# Nanobody mutations at a ChrR-like cupin surface

The site posed a problem of mixed chemistry: proline, aromatic and aliphatic side chains lay among glutamates, an arginine and a lysine. A binder had to cover the nonpolar patches without stranding the charges beside them. The target was a ChrR-like cupin domain-containing protein from Cyanophyceae, possibly a single domain of it. All structures and binding effects described here were predicted, not measured.

Target sequence: MIYKDIFKQGYDYQALAWSPFREGVEIHKLYGADSGAEAALLKYEVGAKVPRHTHAGFEHIFILEGTQSDQNGTYEAGTLVINSPSTNHDVYSKDGCVVLIIWEKPVVMEN

Starting nanobody: QVQLVESGGGLVQPGGSLRLSCAASGFTFSEYLMSWVRQAPGEGFEWVSSISKRGRTYDGDSAKGRFTTSRDDAKNTLYLQMSNLQPEDTGVYYCATGAPTLGPHFLDSWGQGTQVTVSS

A model of the two together, with the target as the first chain:
Amino acid sequence: MIYKDIFKQGYDYQALAWSPFREGVEIHKLYGADSGAEAALLKYEVGAKVPRHTHAGFEHIFILEGTQSDQNGTYEAGTLVINSPSTNHDVYSKDGCVVLIIWEKPVVMEN
Amino acid sequence: QVQLVESGGGLVQPGGSLRLSCAASGFTFSEYLMSWVRQAPGEGFEWVSSISKRGRTYDGDSAKGRFTTSRDDAKNTLYLQMSNLQPEDTGVYYCATGAPTLGPHFLDSWGQGTQVTVSS
Repeated sequence: MIYKDIFKQGYDYQALAWSPFREGVEIHKLYGADSGAEAALLKYEVGAKVPRHTHAGFEHIFILEGTQSDQNGTYEAGTLVINSPSTNHDVYSKDGCVVLIIWEKPVVMEN
Repeated sequence: QVQLVESGGGLVQPGGSLRLSCAASGFTFSEYLMSWVRQAPGEGFEWVSSISKRGRTYDGDSAKGRFTTSRDDAKNTLYLQMSNLQPEDTGVYYCATGAPTLGPHFLDSWGQGTQVTVSS
């Protein structure tokens, strides 16, 4: 599967096929493996949040468009965030964003 | 504690209809995207449908044209109206918070399920 020009300025992320993930967050799945490794694009609507969760493996977040924030700061397009195993955060996007996200293992959601 | 309790399953003939319900408690139901997920015997989980807090519905391939998802926030209840059921729709139907697009590991909470059996 090839996503030509996906990192170029002006790429039309809205034209991709989006499925639900969480309230205010849609997902375009890239791959999943039996090991639990997953990759996807996530689209946050304005003001969307993801509840606090713990990383069981490494998580890579590439900010492609807009901004995403957690308790450590606000990240603009062009930023790579790497979350190490056993860390946790909650995430929100004041103005909306699109990110590429790669999980080594599924996260553990806080109830 | 979060609890999700499905009901309304049963045995139905091909072409028949069923209405599933999911009673929710222990959280603010009206603030969550809710989903229906099913599992046929010996198969993985299949996303059926989702509904946002504002009532936007998302239908999986199996649901398009046959199933309608709705919610009643005053009653903390999620519904799945199924029509034109076929043997391939046989399975356990679960309700969940969040959507299982990457698999059940990413669901926030889910119930024990209700059995739907479609056979002549």

Residues were numbered sequentially along each chain, not by an antibody scheme. All mutations were in the nanobody, and each mutant was compared with the parent sequence, meaning the best design up to that point.

## CDR3 near target F21

F106W was predicted to improve binding and became the parent sequence. In CDR3, the phenylalanine had lain against target F21, E38, W103, P106 and V107, with a backbone hydrogen bond to target R22. The tryptophan kept the four nonpolar partners but lost the E38 contact and the hydrogen bond. Its broader ring may have suited this aromatic and proline-lined patch, although the contacts alone did not explain the gain.

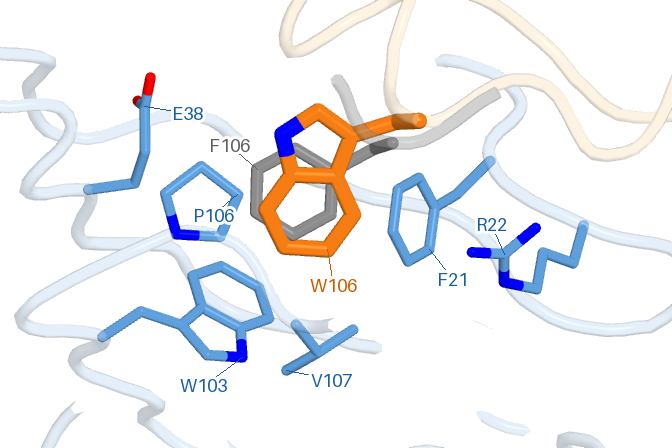
F106W beside target F21, W103, P106 and V107, with the old side chain in gray, the new one in orange and target residues in blue. The close-ups each come from a single predicted structure, whose polar contacts are dashed; the text counts only contacts that most of the models share.

G98F ranked worse and was not retained. The CDR3 glycine had only grazed target F21, and the phenylalanine merely brushed F21 and R22. Nanobody H105 gained a contact with target G36, but R56 and Y58 lost their bonds to target E26, and T101 its hydrogen bond to the target P20 backbone. The added bulk probably disturbed the loop while burying little surface.

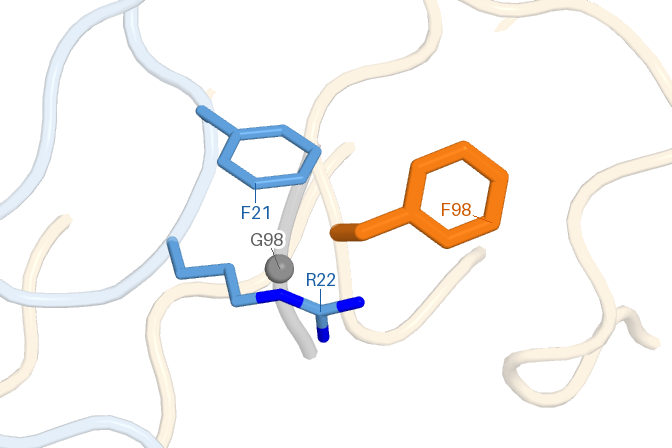
G98F with target F21 and R22.

## CDR1, CDR2 and the target's P20–E26 stretch

Y58L was predicted to bind far more weakly. The CDR2 tyrosine had rested on target P20 and E26 and hydrogen-bonded to E26, whereas the mutant could not be placed reliably on the target. Leucine offered neither a flat ring for the proline nor a side-chain donor for the carboxylate, and either loss could have mattered.

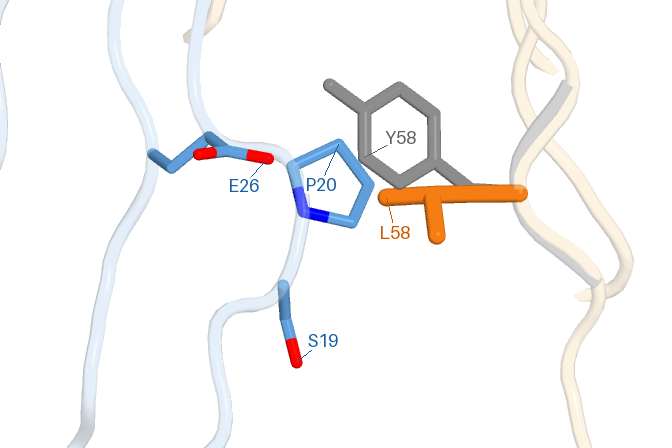
Y58L, overlaid on the parent's pose, with target S19, P20 and E26.

With K53R+R56V, computed binding went down sharply. In the parent's CDR2, K53 had contacted target E23 and hydrogen-bonded to it through the backbone, while R56 had formed a salt bridge with target E26. The mutant's placement was uncertain. Arginine preserved the charge at 53 and valine removed it at 56, but their effects could not be separated.

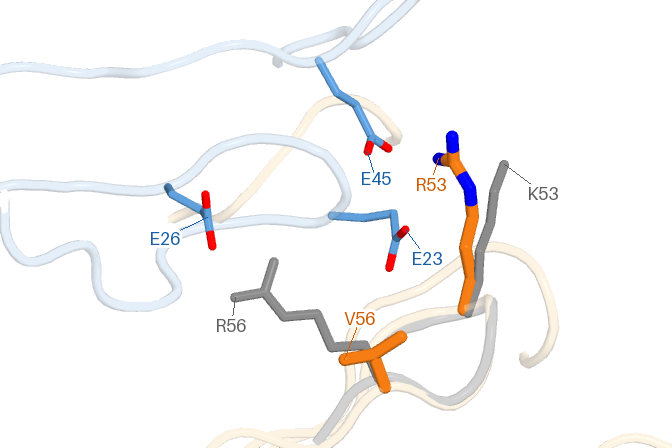
K53R+R56V, overlaid on the parent's pose, with target E23, E26 and E45.

The predicted effect of L33Y was strongly negative. This CDR1 leucine had sat against target R22 and E23, with a backbone hydrogen bond to E23. No dependable complex emerged for the tyrosine, whose long, rigid ring may have been too large so close to the target strand.

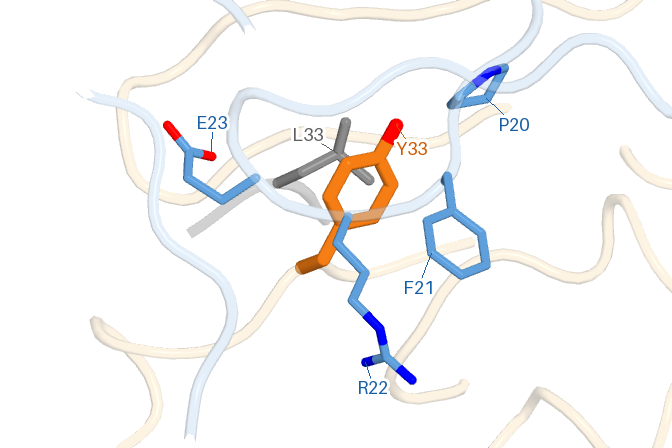
L33Y with target P20, F21, R22 and E23.

Y58V ranked far worse and gave no trustworthy binding geometry. Like leucine, valine lacked the ring that had covered target P20 and the hydroxyl that could bond to target E26. Together, the two mutants suggested that hydrophobicity alone was insufficient here.

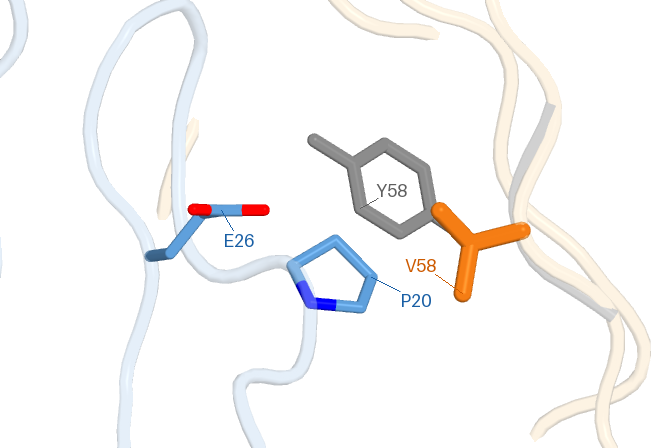
Y58V, overlaid on the parent's pose, with target P20 and E26.

## CDR2 and CDR3 around target P20 and E23

S50P+L102M was predicted to impair binding severely. S50 in CDR2 had touched target P20, and L102 in CDR3 had nestled among target F21, I27, K29 and W103. The mutant's position on the target was unresolved. Proline might have distorted the nanobody strand, or flexible methionine might have fitted less well than leucine; neither was tested alone.

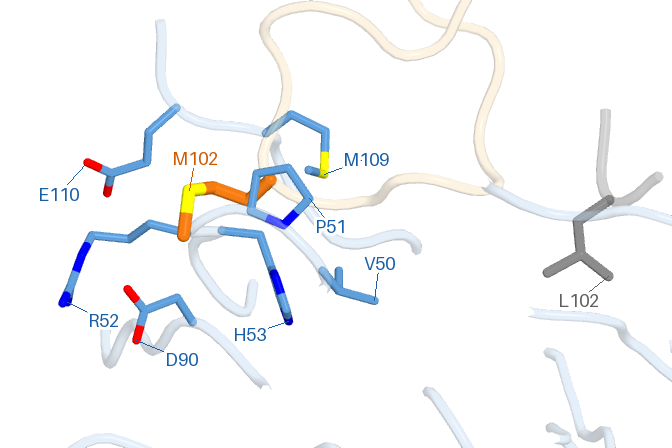
S50P+L102M, overlaid on the parent's pose, showing position 102 with target residues including V50, P51, R52 and H53.

K53S was predicted to bind more tightly and was carried forward with F106W. The serine kept the lysine's contact and backbone hydrogen bond with target E23 and added a second hydrogen bond to that residue. Despite its charge, the lysine had made no salt bridge there, so a short hydroxyl side chain was plausibly better placed to meet the glutamate.

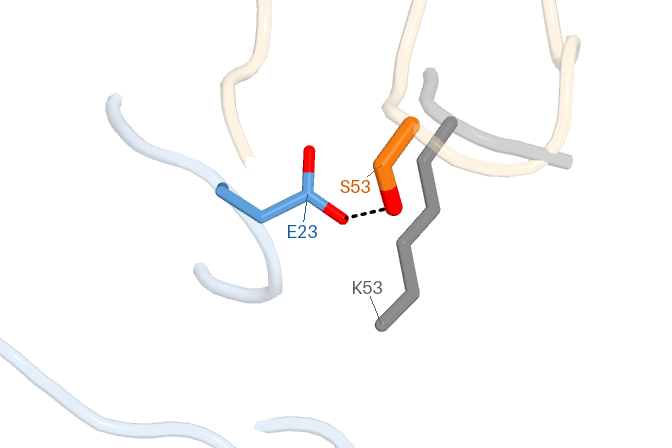
K53S with target E23.

Y58W+T101D ranked better, and both mutations joined the parent sequence. W58 retained the tyrosine's contacts with target P20 and E26, including the hydrogen bond, consistent with a need for a ring bearing a donor. In CDR3, T101 had touched target I27 and bonded to the target P20 backbone; D101 bonded to target S19 instead.

Nearby, framework W47 gained a contact with target S19, and P100 replaced A99 against target P20, while L102 lost contact with target E38 and W103. The gain could not be assigned to either mutation alone.

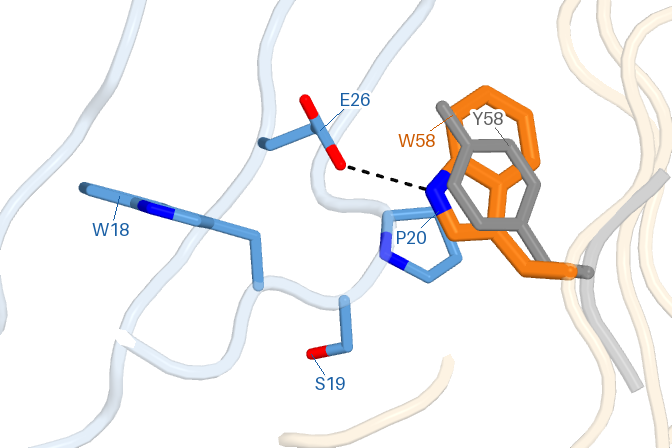
Y58W, from the Y58W+T101D mutant, with target W18, S19, P20 and E26.

## Polar contacts with target E26 and S19

R56K left computed binding about the same, and arginine was retained. Its salt bridge with target E26 gave way to only a glancing lysine contact. The bridge therefore appeared dispensable in this background, at least with the positive charge preserved.

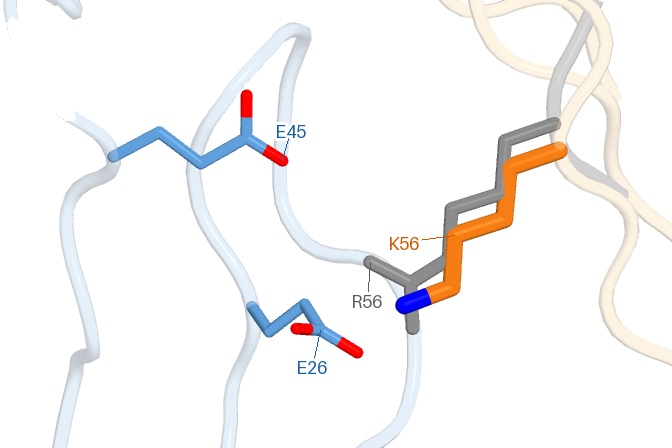
R56K with target E26 and E45.

D101N ranked about level with the parent sequence and was not adopted. Asparagine made a hydrogen bond to target S19, as aspartate had, which suggested that the negative charge was unnecessary.

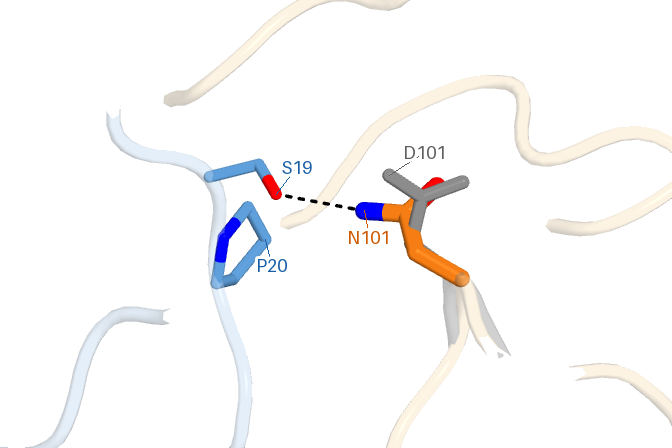
D101N with target S19 and P20.

## CDR3 and CDR1 along the target's S19–K29 segment

Computed binding fell steeply with L102F. The leucine had lain against target F21, I27 and K29, but the phenylalanine held no persistent target contact, and D101 lost its hydrogen bond to target S19. A rigid ring apparently could not occupy the space that the branched side chain had filled.

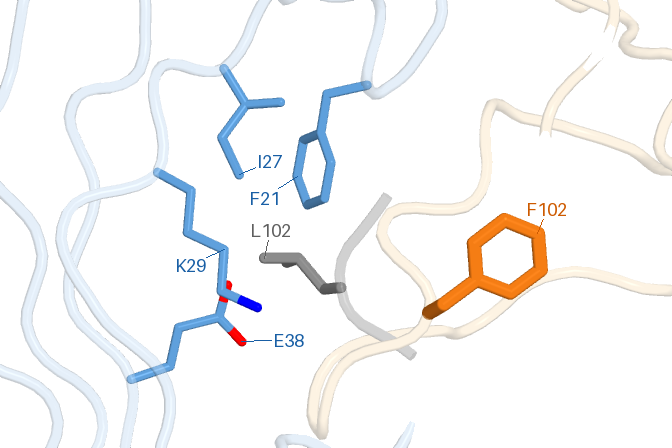
L102F with target F21, I27, K29 and E38.

L33Y, made on the updated parent sequence, was again predicted to bind far more weakly. Here the leucine had touched target P20 as well as R22 and E23, with the same backbone hydrogen bond. The mutant once more lacked a credible pose, supporting the inference that space at position 33 was limited.

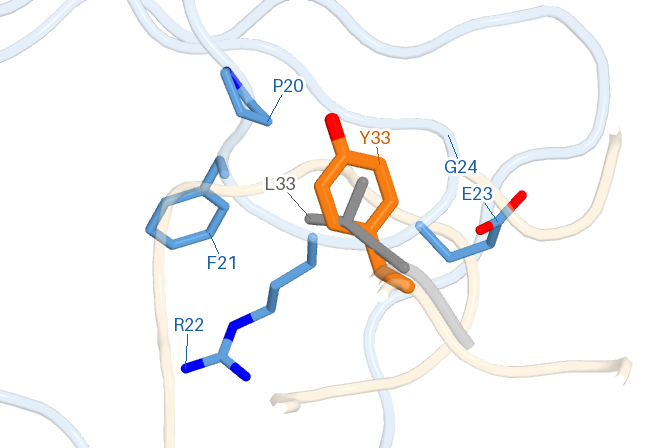
L33Y, overlaid on the parent's pose, with target P20 through G24.

The predicted effect of D101Q was roughly neutral, so aspartate stayed. The longer glutamine exchanged the hydrogen bond to target S19 for packing against target S19 and I27. Either that packing compensated or the hydrogen bond had contributed little.

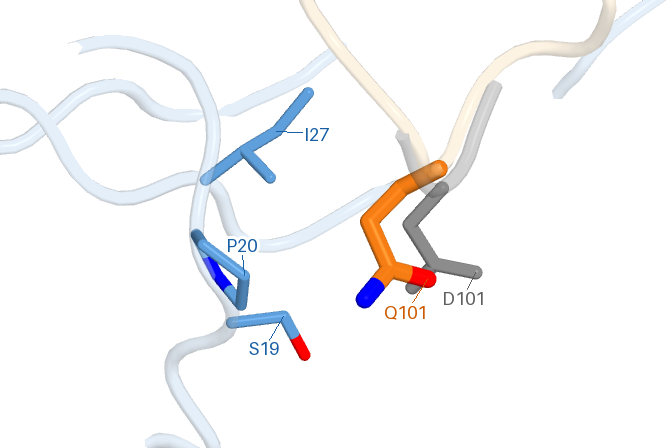
D101Q with target S19, P20 and I27.

## CDR3 near target E38 and R22

L102R was predicted to impair binding. Arginine kept the leucine's contacts with target F21, I27 and K29 and added a salt bridge to target E38. Nanobody W106 also gained a hydrogen bond to that glutamate, while D101 lost its bond to target S19. The cost of placing a charge against nonpolar residues and near target K29 may have outweighed the new bonds.

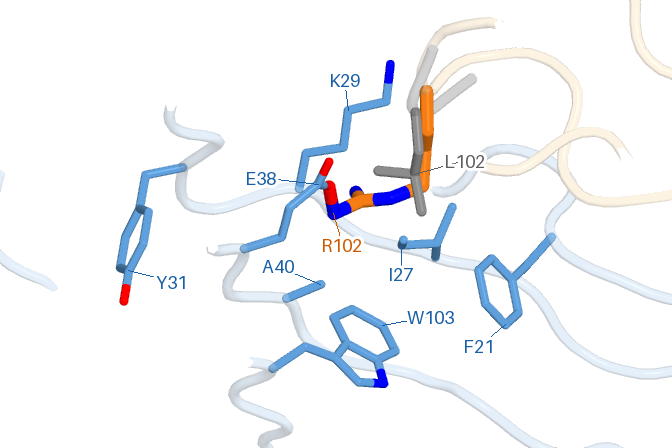
L102R with target residues including F21, I27, K29 and E38.

L102M+D108I ranked far worse. The methionine left the patch formed by target F21, I27 and K29 and only skimmed target S19. In CDR3, D108 had formed a salt bridge with target R22 and touched target M109; the isoleucine simply leaned on R22.

The nanobody shifted, losing the W47 and D101 contacts with target S19 and the P100 contact with target P20. It gained A99 packing on target P20 and hydrogen bonds from H105 to target E38 and from the W106 backbone to target R22. These evidently did not compensate, although neither mutation could be blamed individually.

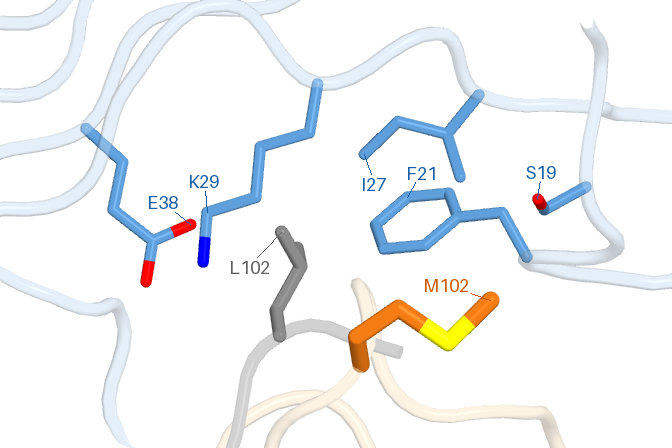
L102M, from the L102M+D108I mutant, with target S19, F21, I27, K29 and E38.

## The assembled interface

The best design carried K53S+Y58W+T101D+F106W. It ranked far better than the starting nanobody, and its interface was modelled with confidence.

Final nanobody: QVQLVESGGGLVQPGGSLRLSCAASGFTFSEYLMSWVRQAPGEGFEWVSSISSRGRTWDGDSAKGRFTTSRDDAKNTLYLQMSNLQPEDTGVYYCATGAPDLGPHWLDSWGQGTQVTVSS

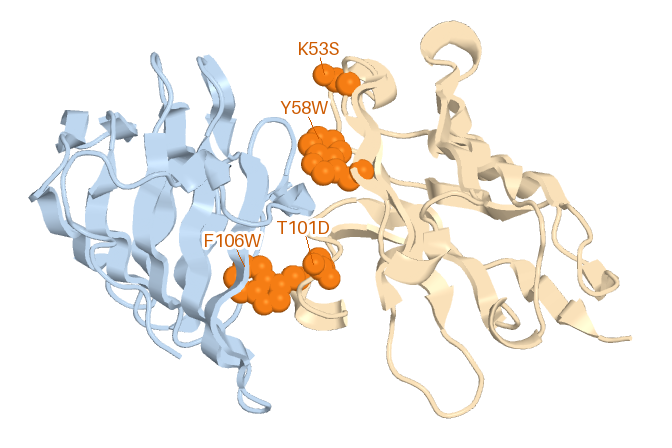
The whole final complex, with the target in pale blue, the nanobody in pale orange and side chains that differ from the start as orange spheres.

The predictions favored close-fitting nonpolar side chains around target P20 and F21, with hydrogen bonds to the neighboring glutamates. On the nanobody, this meant leucine at 33 against target P20, R22 and E23, and leucine at 102 against target F21, I27 and K29. Tryptophan was preferred at 106, beside target F21, W103 and P106. Position 58 called for an aromatic ring with a donor for target E26, and position 53 for a small hydroxyl side chain near target E23.

Position 56 tolerated arginine or lysine, and position 101 accepted aspartate, asparagine or glutamine. Nanobody S50 and the salt bridge from D108 to target R22 were changed only in double mutants, both strongly disfavored, so keeping them was the cautious choice. The predictions argued against aromatic bulk at 33, 98 or 102, aliphatic replacements at 58, and arginine at 102, even when it formed a new salt bridge.